# Reading a Minibinder Interface on a Response Regulator

The binder covers a helical face and neighboring loops of a bacterial response regulator receiver protein. This surface combines a run of acidic side chains, a hydrophobic patch and an arginine.

Target sequence: MSTQPIKVVLIDDEEEFSSTLAERLTLRGYETQTAASGEAGLDLVSNQPFDIAILDLLMPGMSGLDTLRQIKSLTPELPVVLLTGHGSTREGMEGMRLGAFDYLMKPLDINELTKKILSAVKN

Starting binder, 78 residues: SGKSIEIVARWKKKYLKIKGKFSKEDQEYVERFFKRVESGEVSTSKEIIEAALDLILYLSSRFLRRFLRKMLKELRAQ

The two are predicted to dock like this:
Amino acid sequence: MSTQPIKVVLIDDEEEFSSTLAERLTLRGYETQTAASGEAGLDLVSNQPFDIAILDLLMPGMSGLDTLRQIKSLTPELPVVLLTGHGSTREGMEGMRLGAFDYLMKPLDINELTKKILSAVKN
Amino acid sequence: SGKSIEIVARWKKKYLKIKGKFSKEDQEYVERFFKRVESGEVSTSKEIIEAALDLILYLSSRFLRRFLRKMLKELRAQ
Repeated sequence: MSTQPIKVVLIDDEEEFSSTLAERLTLRGYETQTAASGEAGLDLVSNQPFDIAILDLLMPGMSGLDTLRQIKSLTPELPVVLLTGHGSTREGMEGMRLGAFDYLMKPLDINELTKKILSAVKN
Repeated sequence: SGKSIEIVARWKKKYLKIKGKFSKEDQEYVERFFKRVESGEVSTSKEIIEAALDLILYLSSRFLRRFLRKMLKELRAQ
């Protein structure tokens, strides 16, 4: 078993949210990198290993579902936890159909996210 | 930590001027945070910063997150 921290890529266009989440995850012992767009997230995932991706479906531009589709095409074994909002369980369910590990609604409970991370990287 | 409490109090005054723009759920989260600081439940600079980080994650309003990130920046600058 590796002694290295779980490596997380966080793909979310809202800097205030993503930097806050990255800070809280770092305090919990995760190694977190952020990407402000789907394209930037795909670049990171293509160039280095991660244990999990956290992907916001609410991004403008390249859609979160398109980003998910491309992640699963490039690295099918990388678990992806989706963040969704606006009471939009439909987008979360579409993400599950496309191969996401799970989804969470914003506003985010970090304890619930941590449980999803641990579940996804176990095994 | 007295400085952190003063910063939070000043930002509470700013928040009260604009609170009507936000959902009742966002208002509840923000006001719970202010009460935790006022009551002394969180009192050290580190405790207040960690509570503010958690608060920001619970909010749905991008505007309110930006507002509170400015408070967080000030808390860290002391």

Binder helix 3 lies against target F17, T20, L21 and R24 and reaches the loop around L108. Binder helix 4 presents arginines to target D13, E14, E16 and E23.

Every structure and effect on binding here is a model's computed judgment, not a measurement. Each candidate is built from and compared with the incumbent, the best design so far.

## 1. R65Y

Can tyrosine replace the arginine at position 65 of binder helix 4?

Result: The candidate is less likely to bind, by the model. R65 forms a salt bridge with target E14 and rests against F17, whereas the variant cannot be placed reliably. Tyrosine might suit an aromatic neighbor, but it lacks the charge to pair with E14.

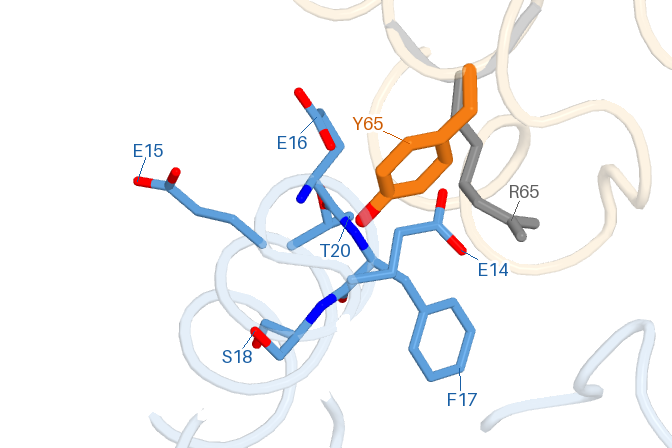
R65Y laid onto the earlier design's pose, with the old side chain gray, the new one orange and target residues, including E14 and F17, blue. These views use one predicted model apiece and draw its polar contacts as dashes; some don't hold up in repeat predictions, and the text doesn't count them.

## 2. R69E

What does reversing a charge on helix 4 with R69E do?

Result: By the model, binding becomes less likely. Binder R69 touches target E16, hydrogen-bonds to S19 and T20, and pairs with E23. The variant's pose is uncertain, but a glutamate between E16 and E23 would probably be repelled.

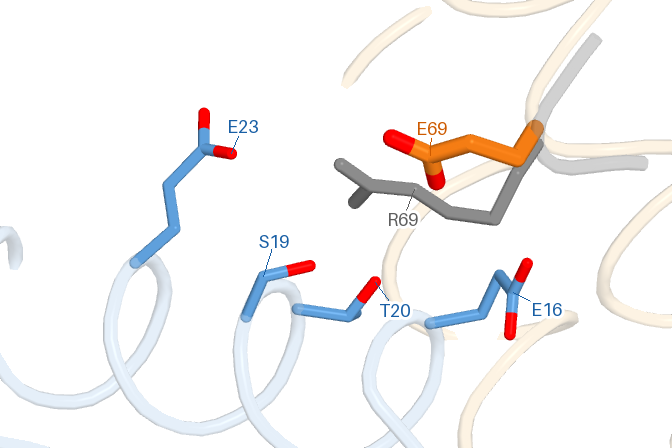
R69E beside target E16, S19, T20 and E23.

## 3. R62A

What happens when R62A trims a helix 4 arginine to alanine?

Result: The model finds binding about as likely as before, and the incumbent stays. Salt bridges to target D13 and E14 disappear, leaving alanine just grazing E14, and binder R69 loses its hydrogen bond to target S19. These bridges seem to add little, perhaps because exposed charges are nearly as well satisfied by water.

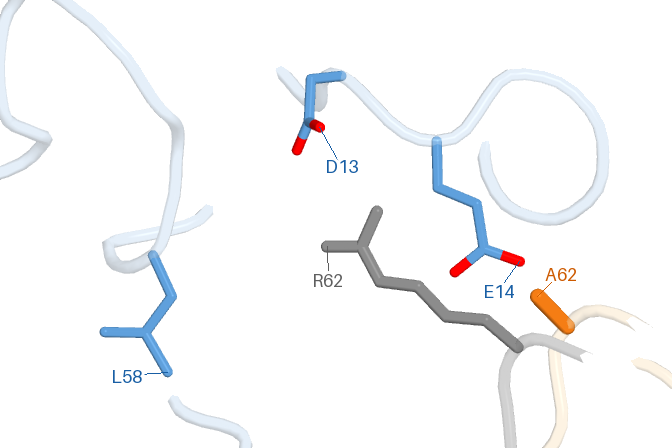
R62A with target D13, E14 and L58.

## 4. I56L

Are isoleucine and leucine interchangeable at position 56 of helix 3?

Result: The leucine version is less likely to bind, according to the model. Binder I56 sits against target T20, and the variant has no dependable pose. Since both residues are hydrophobic and equal in size, the position of the branch may be what matters.

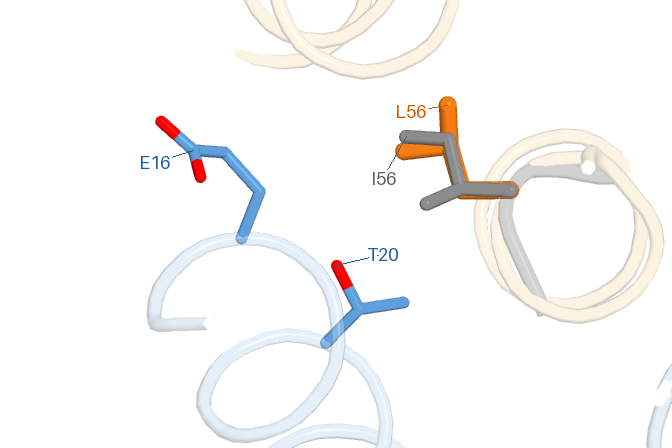
I56L near target E16 and T20.

## 5. R65H/L72N

How does helix 4 respond to histidine at 65 together with asparagine at 72?

Result: The model rates this pair less likely to bind and leaves its placement unclear. In the incumbent, R65 engages target E14 and F17, while binder L72 only brushes target E23. Histidine, shorter and mostly neutral, would struggle to keep the salt bridge, though the two mutations' effects cannot be separated.

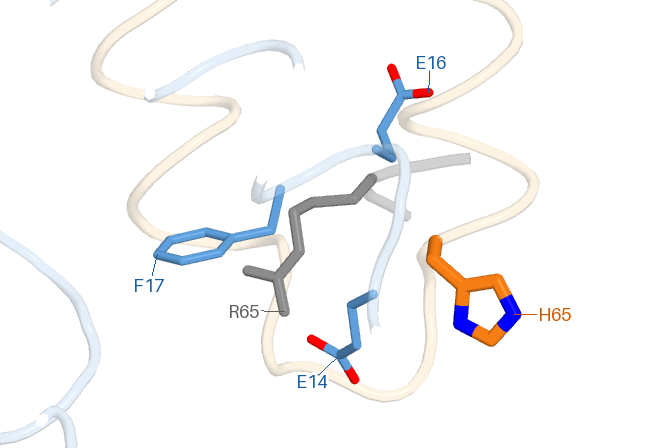
R65H with target E14, E16 and F17.

## 6. I56Q

Does a polar glutamine suit position 56 of helix 3?

Result: Binding is less likely in the model's estimate. Glutamine could in principle hydrogen-bond to target T20, which isoleucine touches, but no trustworthy pose emerges. Taken with I56L, this suggests a preference for isoleucine's compact, beta-branched shape.

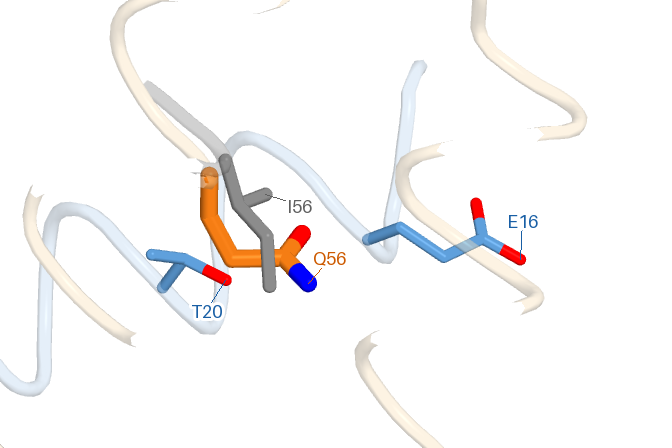
I56Q near target E16 and T20.

## 7. L64A

What follows from shortening a helix 4 leucine with L64A?

Result: This candidate is more likely to bind, by the model, and becomes the incumbent. Neither side chain makes a lasting target contact. Elsewhere, binder Y58 gains contact with target P107, while binder L57 loses its backbone hydrogen bond to target L108 and its contact with I110. The helices may settle differently, but the contacts do not explain the gain.

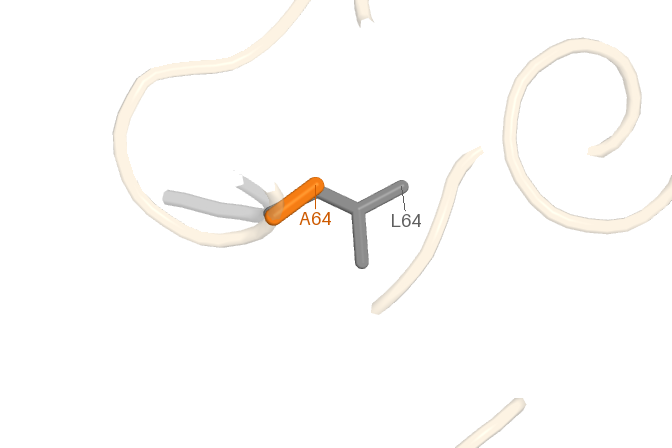
L64A, with no target residue close enough to draw.

## 8. D54Y

What is the effect of exchanging aspartate for tyrosine at position 54 of helix 3?

Result: The model makes this candidate far less likely to bind than the L64A incumbent. Binder D54 lies against target R24 and forms a salt bridge with it. The variant has no reliable pose, plausibly because tyrosine removes the complementary charge and adds a bulky ring.

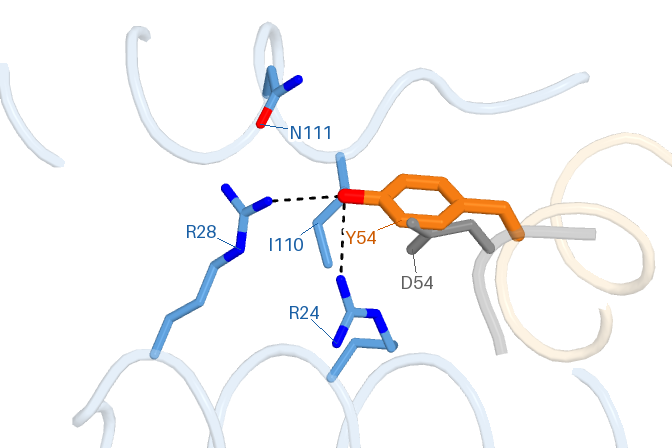
D54Y among target R24, R28, I110 and N111.

## 9. I56H/Y58R

How does helix 3 fare with histidine at 56 and arginine at 58?

Result: Binding is far less likely, by the model. In the incumbent, I56 meets target T20, and binder Y58 leans on target P107 and L108. Both mutations put more polar groups at packing sites, but with the variant's pose unresolved, neither can be singled out.

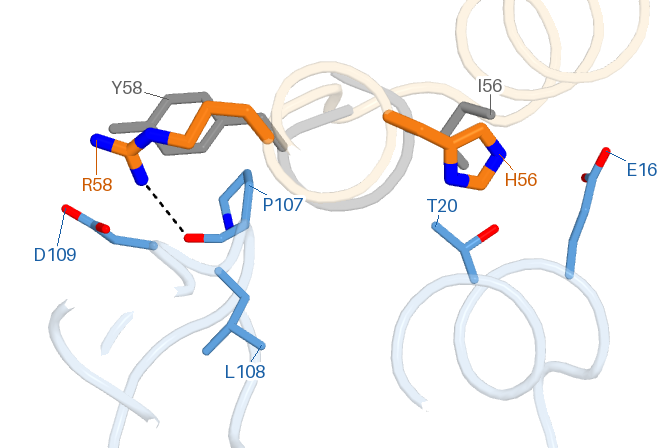
I56H/Y58R with target E16, T20, P107, L108 and D109.

## 10. Y58F/R65Y

What if Y58F removes a hydroxyl on helix 3 while R65Y adds a ring on helix 4?

Result: The model judges the pair much less likely to bind and cannot place it with confidence. Phenylalanine retains the ring that meets target P107 and L108, whereas tyrosine gives up the charge that pairs with target E14. R65Y is the likelier cause, since it is also unfavorable alone in candidate 1.

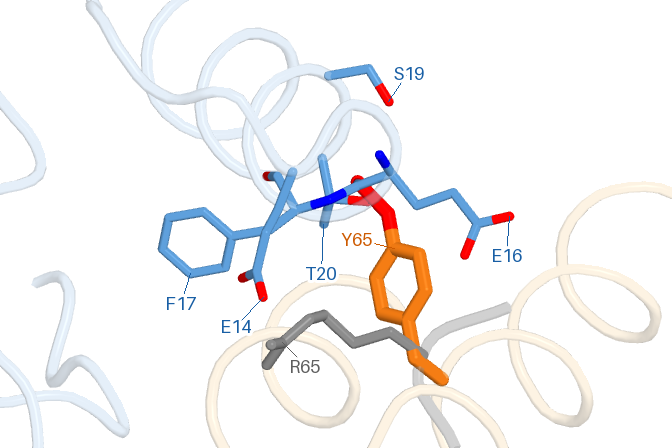
R65Y with target E14, E16, F17, S19 and T20.

## 11. R69N

Can a neutral asparagine stand in for arginine at position 69 of helix 4?

Result: By the model, the candidate is far less likely to bind. In this incumbent, R69 touches target E16 and hydrogen-bonds to T20. Asparagine keeps only the E16 contact, probably for lack of reach.

Binder L57 regains its backbone bond to target L108 but leaves R24, and binder R62 loses its bridge to target E14. The mutation thus appears to disturb both contacting helices.

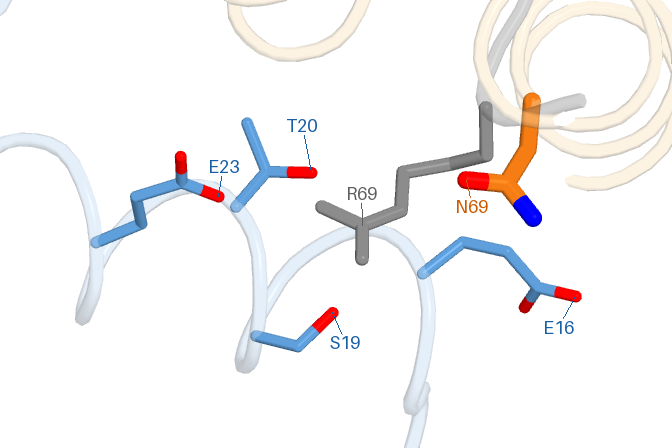
R69N beside target E16, S19, T20 and E23.

## 12. D54E

What does lengthening the acid at position 54 of helix 3 by one carbon do?

Result: D54E leaves the design far less likely to bind in the model's view. Glutamate keeps the charge that pairs with target R24, yet the variant has no convincing pose. Alongside D54Y, this suggests that the site depends on aspartate's short reach as well as its charge.

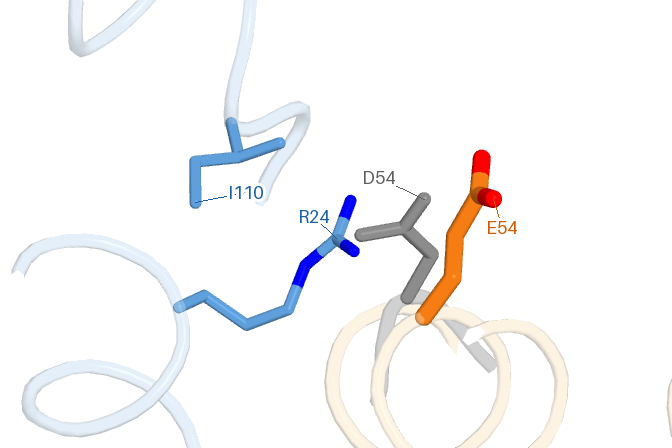
D54E near target R24 and I110.

## 13. Y58G

What happens when Y58G removes a helix 3 side chain altogether?

Result: The model finds binding more likely, so Y58G joins L64A in the incumbent. Where tyrosine presses on target P107 and L108, glycine hardly meets them, and binder L57 recovers its backbone hydrogen bond to target L108. Losing the ring may let the backbones approach more comfortably. That bond alone is no guarantee, since it also returns with R69N.

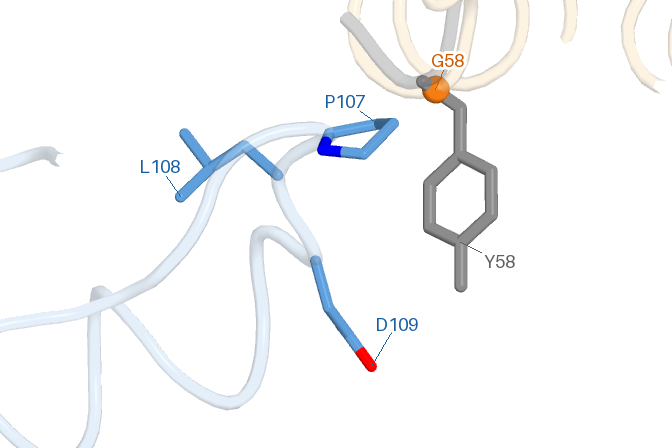
Y58G beside target P107, L108 and D109.

## 14. F67K/R76L

How does the design fare when helix 4 gains a charge through F67K and loses one through R76L?

Result: It is far more likely to bind, by the model, and both mutations enter the incumbent. Position 67 has no persistent target contact before or after, and leucine gives up R76's contact with target E23.

Elsewhere, binder E50 now meets target R24, and binder R69 hydrogen-bonds to target S19. Binder R65 also comes near the like-charged target K106. An indirect adjustment of the helices could explain the gain, but neither mutation can be credited alone.

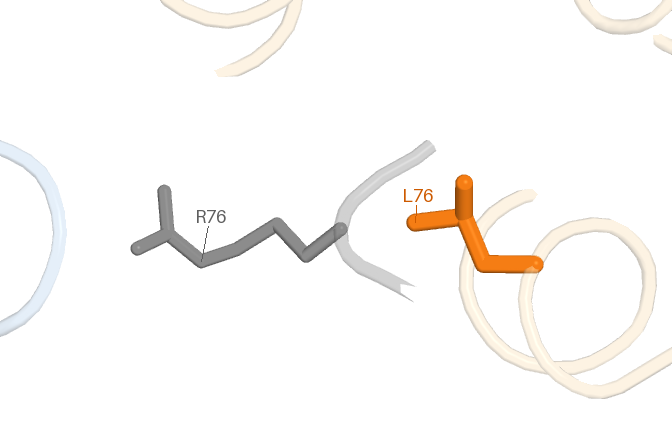
R76L with the old binder laid onto the new pose and no target residue close enough to draw.

## 15. R65K

Does lysine serve as well as arginine at position 65 of helix 4?

Result: With lysine, the model considers binding far less likely. Binder R65 bridges to target E14 and lies on F17, close to K106, while the variant's placement is uncertain. Positive charge alone seems insufficient: arginine's flat guanidinium group can offer several hydrogen bonds while resting against an aromatic ring.

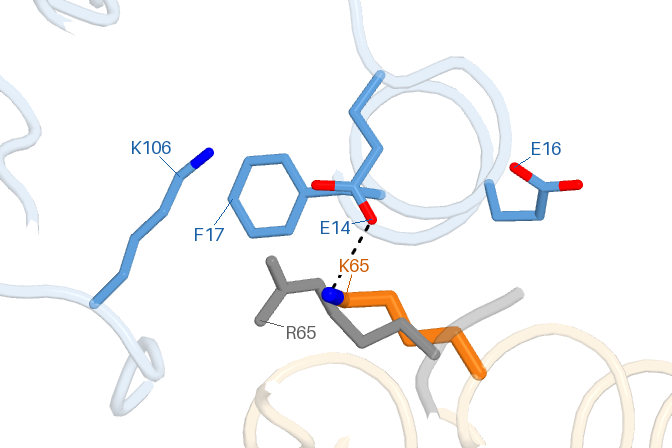
R65K among target E14, E16, F17 and K106.

## 16. L53A/L68I

What comes of combining L53A on helix 3 with L68I on helix 4?

Result: The combination is much less likely to bind, by the model, and the incumbent stays. Binder L53 spans target T20, E23 and R24, whereas alanine reaches only R24. Binder R69 also stops packing against target T20, and binder R65 moves away from target K106. Position 68 has no stable target contact in either form, so lost packing at 53 is the more plausible cause, though it is not tested alone.

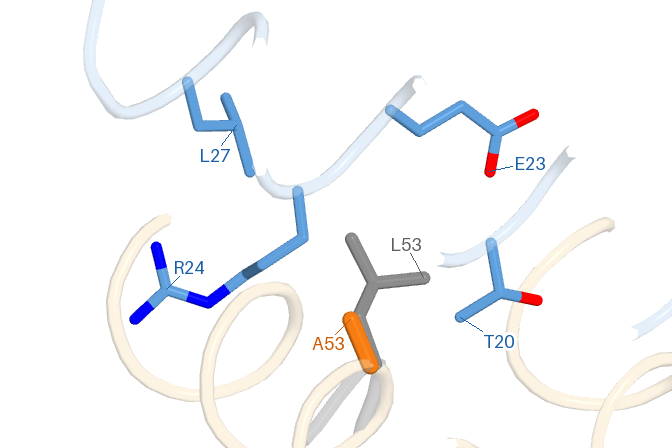
L53A with target T20, E23, R24 and L27.

## What this target wants from a binder

The best design is candidate 14, which carries Y58G/L64A/F67K/R76L. By the model, it is far more likely to bind than the start, and its interface is predicted with confidence.

Final sequence: SGKSIEIVARWKKKYLKIKGKFSKEDQEYVERFFKRVESGEVSTSKEIIEAALDLILGLSSRFARRKLRKMLKELLAQ

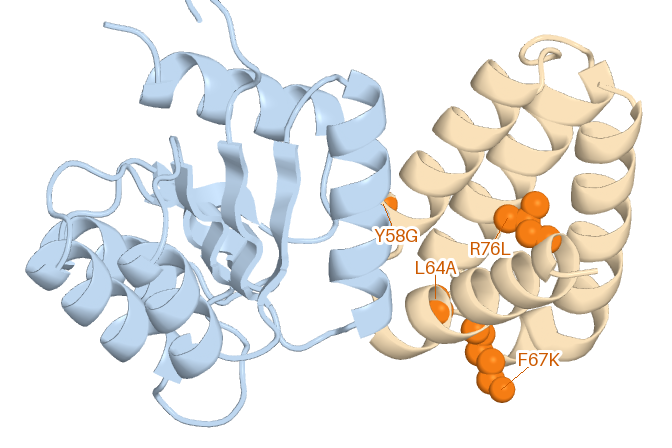
The final complex, with the target pale blue, the binder pale orange and side chains that differ from the start as orange spheres.

On binder helix 3, the predictions favor closely fitted aliphatic side chains around target T20: isoleucine at 56 and probably leucine at 53. They also favor a short acid, aspartate, at binder position 54 opposite target R24. Binder L57, never mutated here, covers target F17, T20, L21 and R24 and bonds to the backbone of L108. Next to it, glycine is preferred to tyrosine at 58.

On binder helix 4, the predictions favor arginine at 65, against target E14 and F17, and arginine at 69, reaching target E16, S19, T20 and E23. Binder R62 appears dispensable despite its salt bridges, while binder R66 touches target E16 but is untested. Away from direct contact, the binder does better with A64 and with K67 and L76 together.

The changes to avoid are those that remove or reverse the charges at binder positions 54, 65 and 69, or that reshape the packing around target T20. Even the conservative swaps D54E, I56L and R65K lower the predicted chance of binding, so this surface appears to select for side-chain shape as well as chemical class.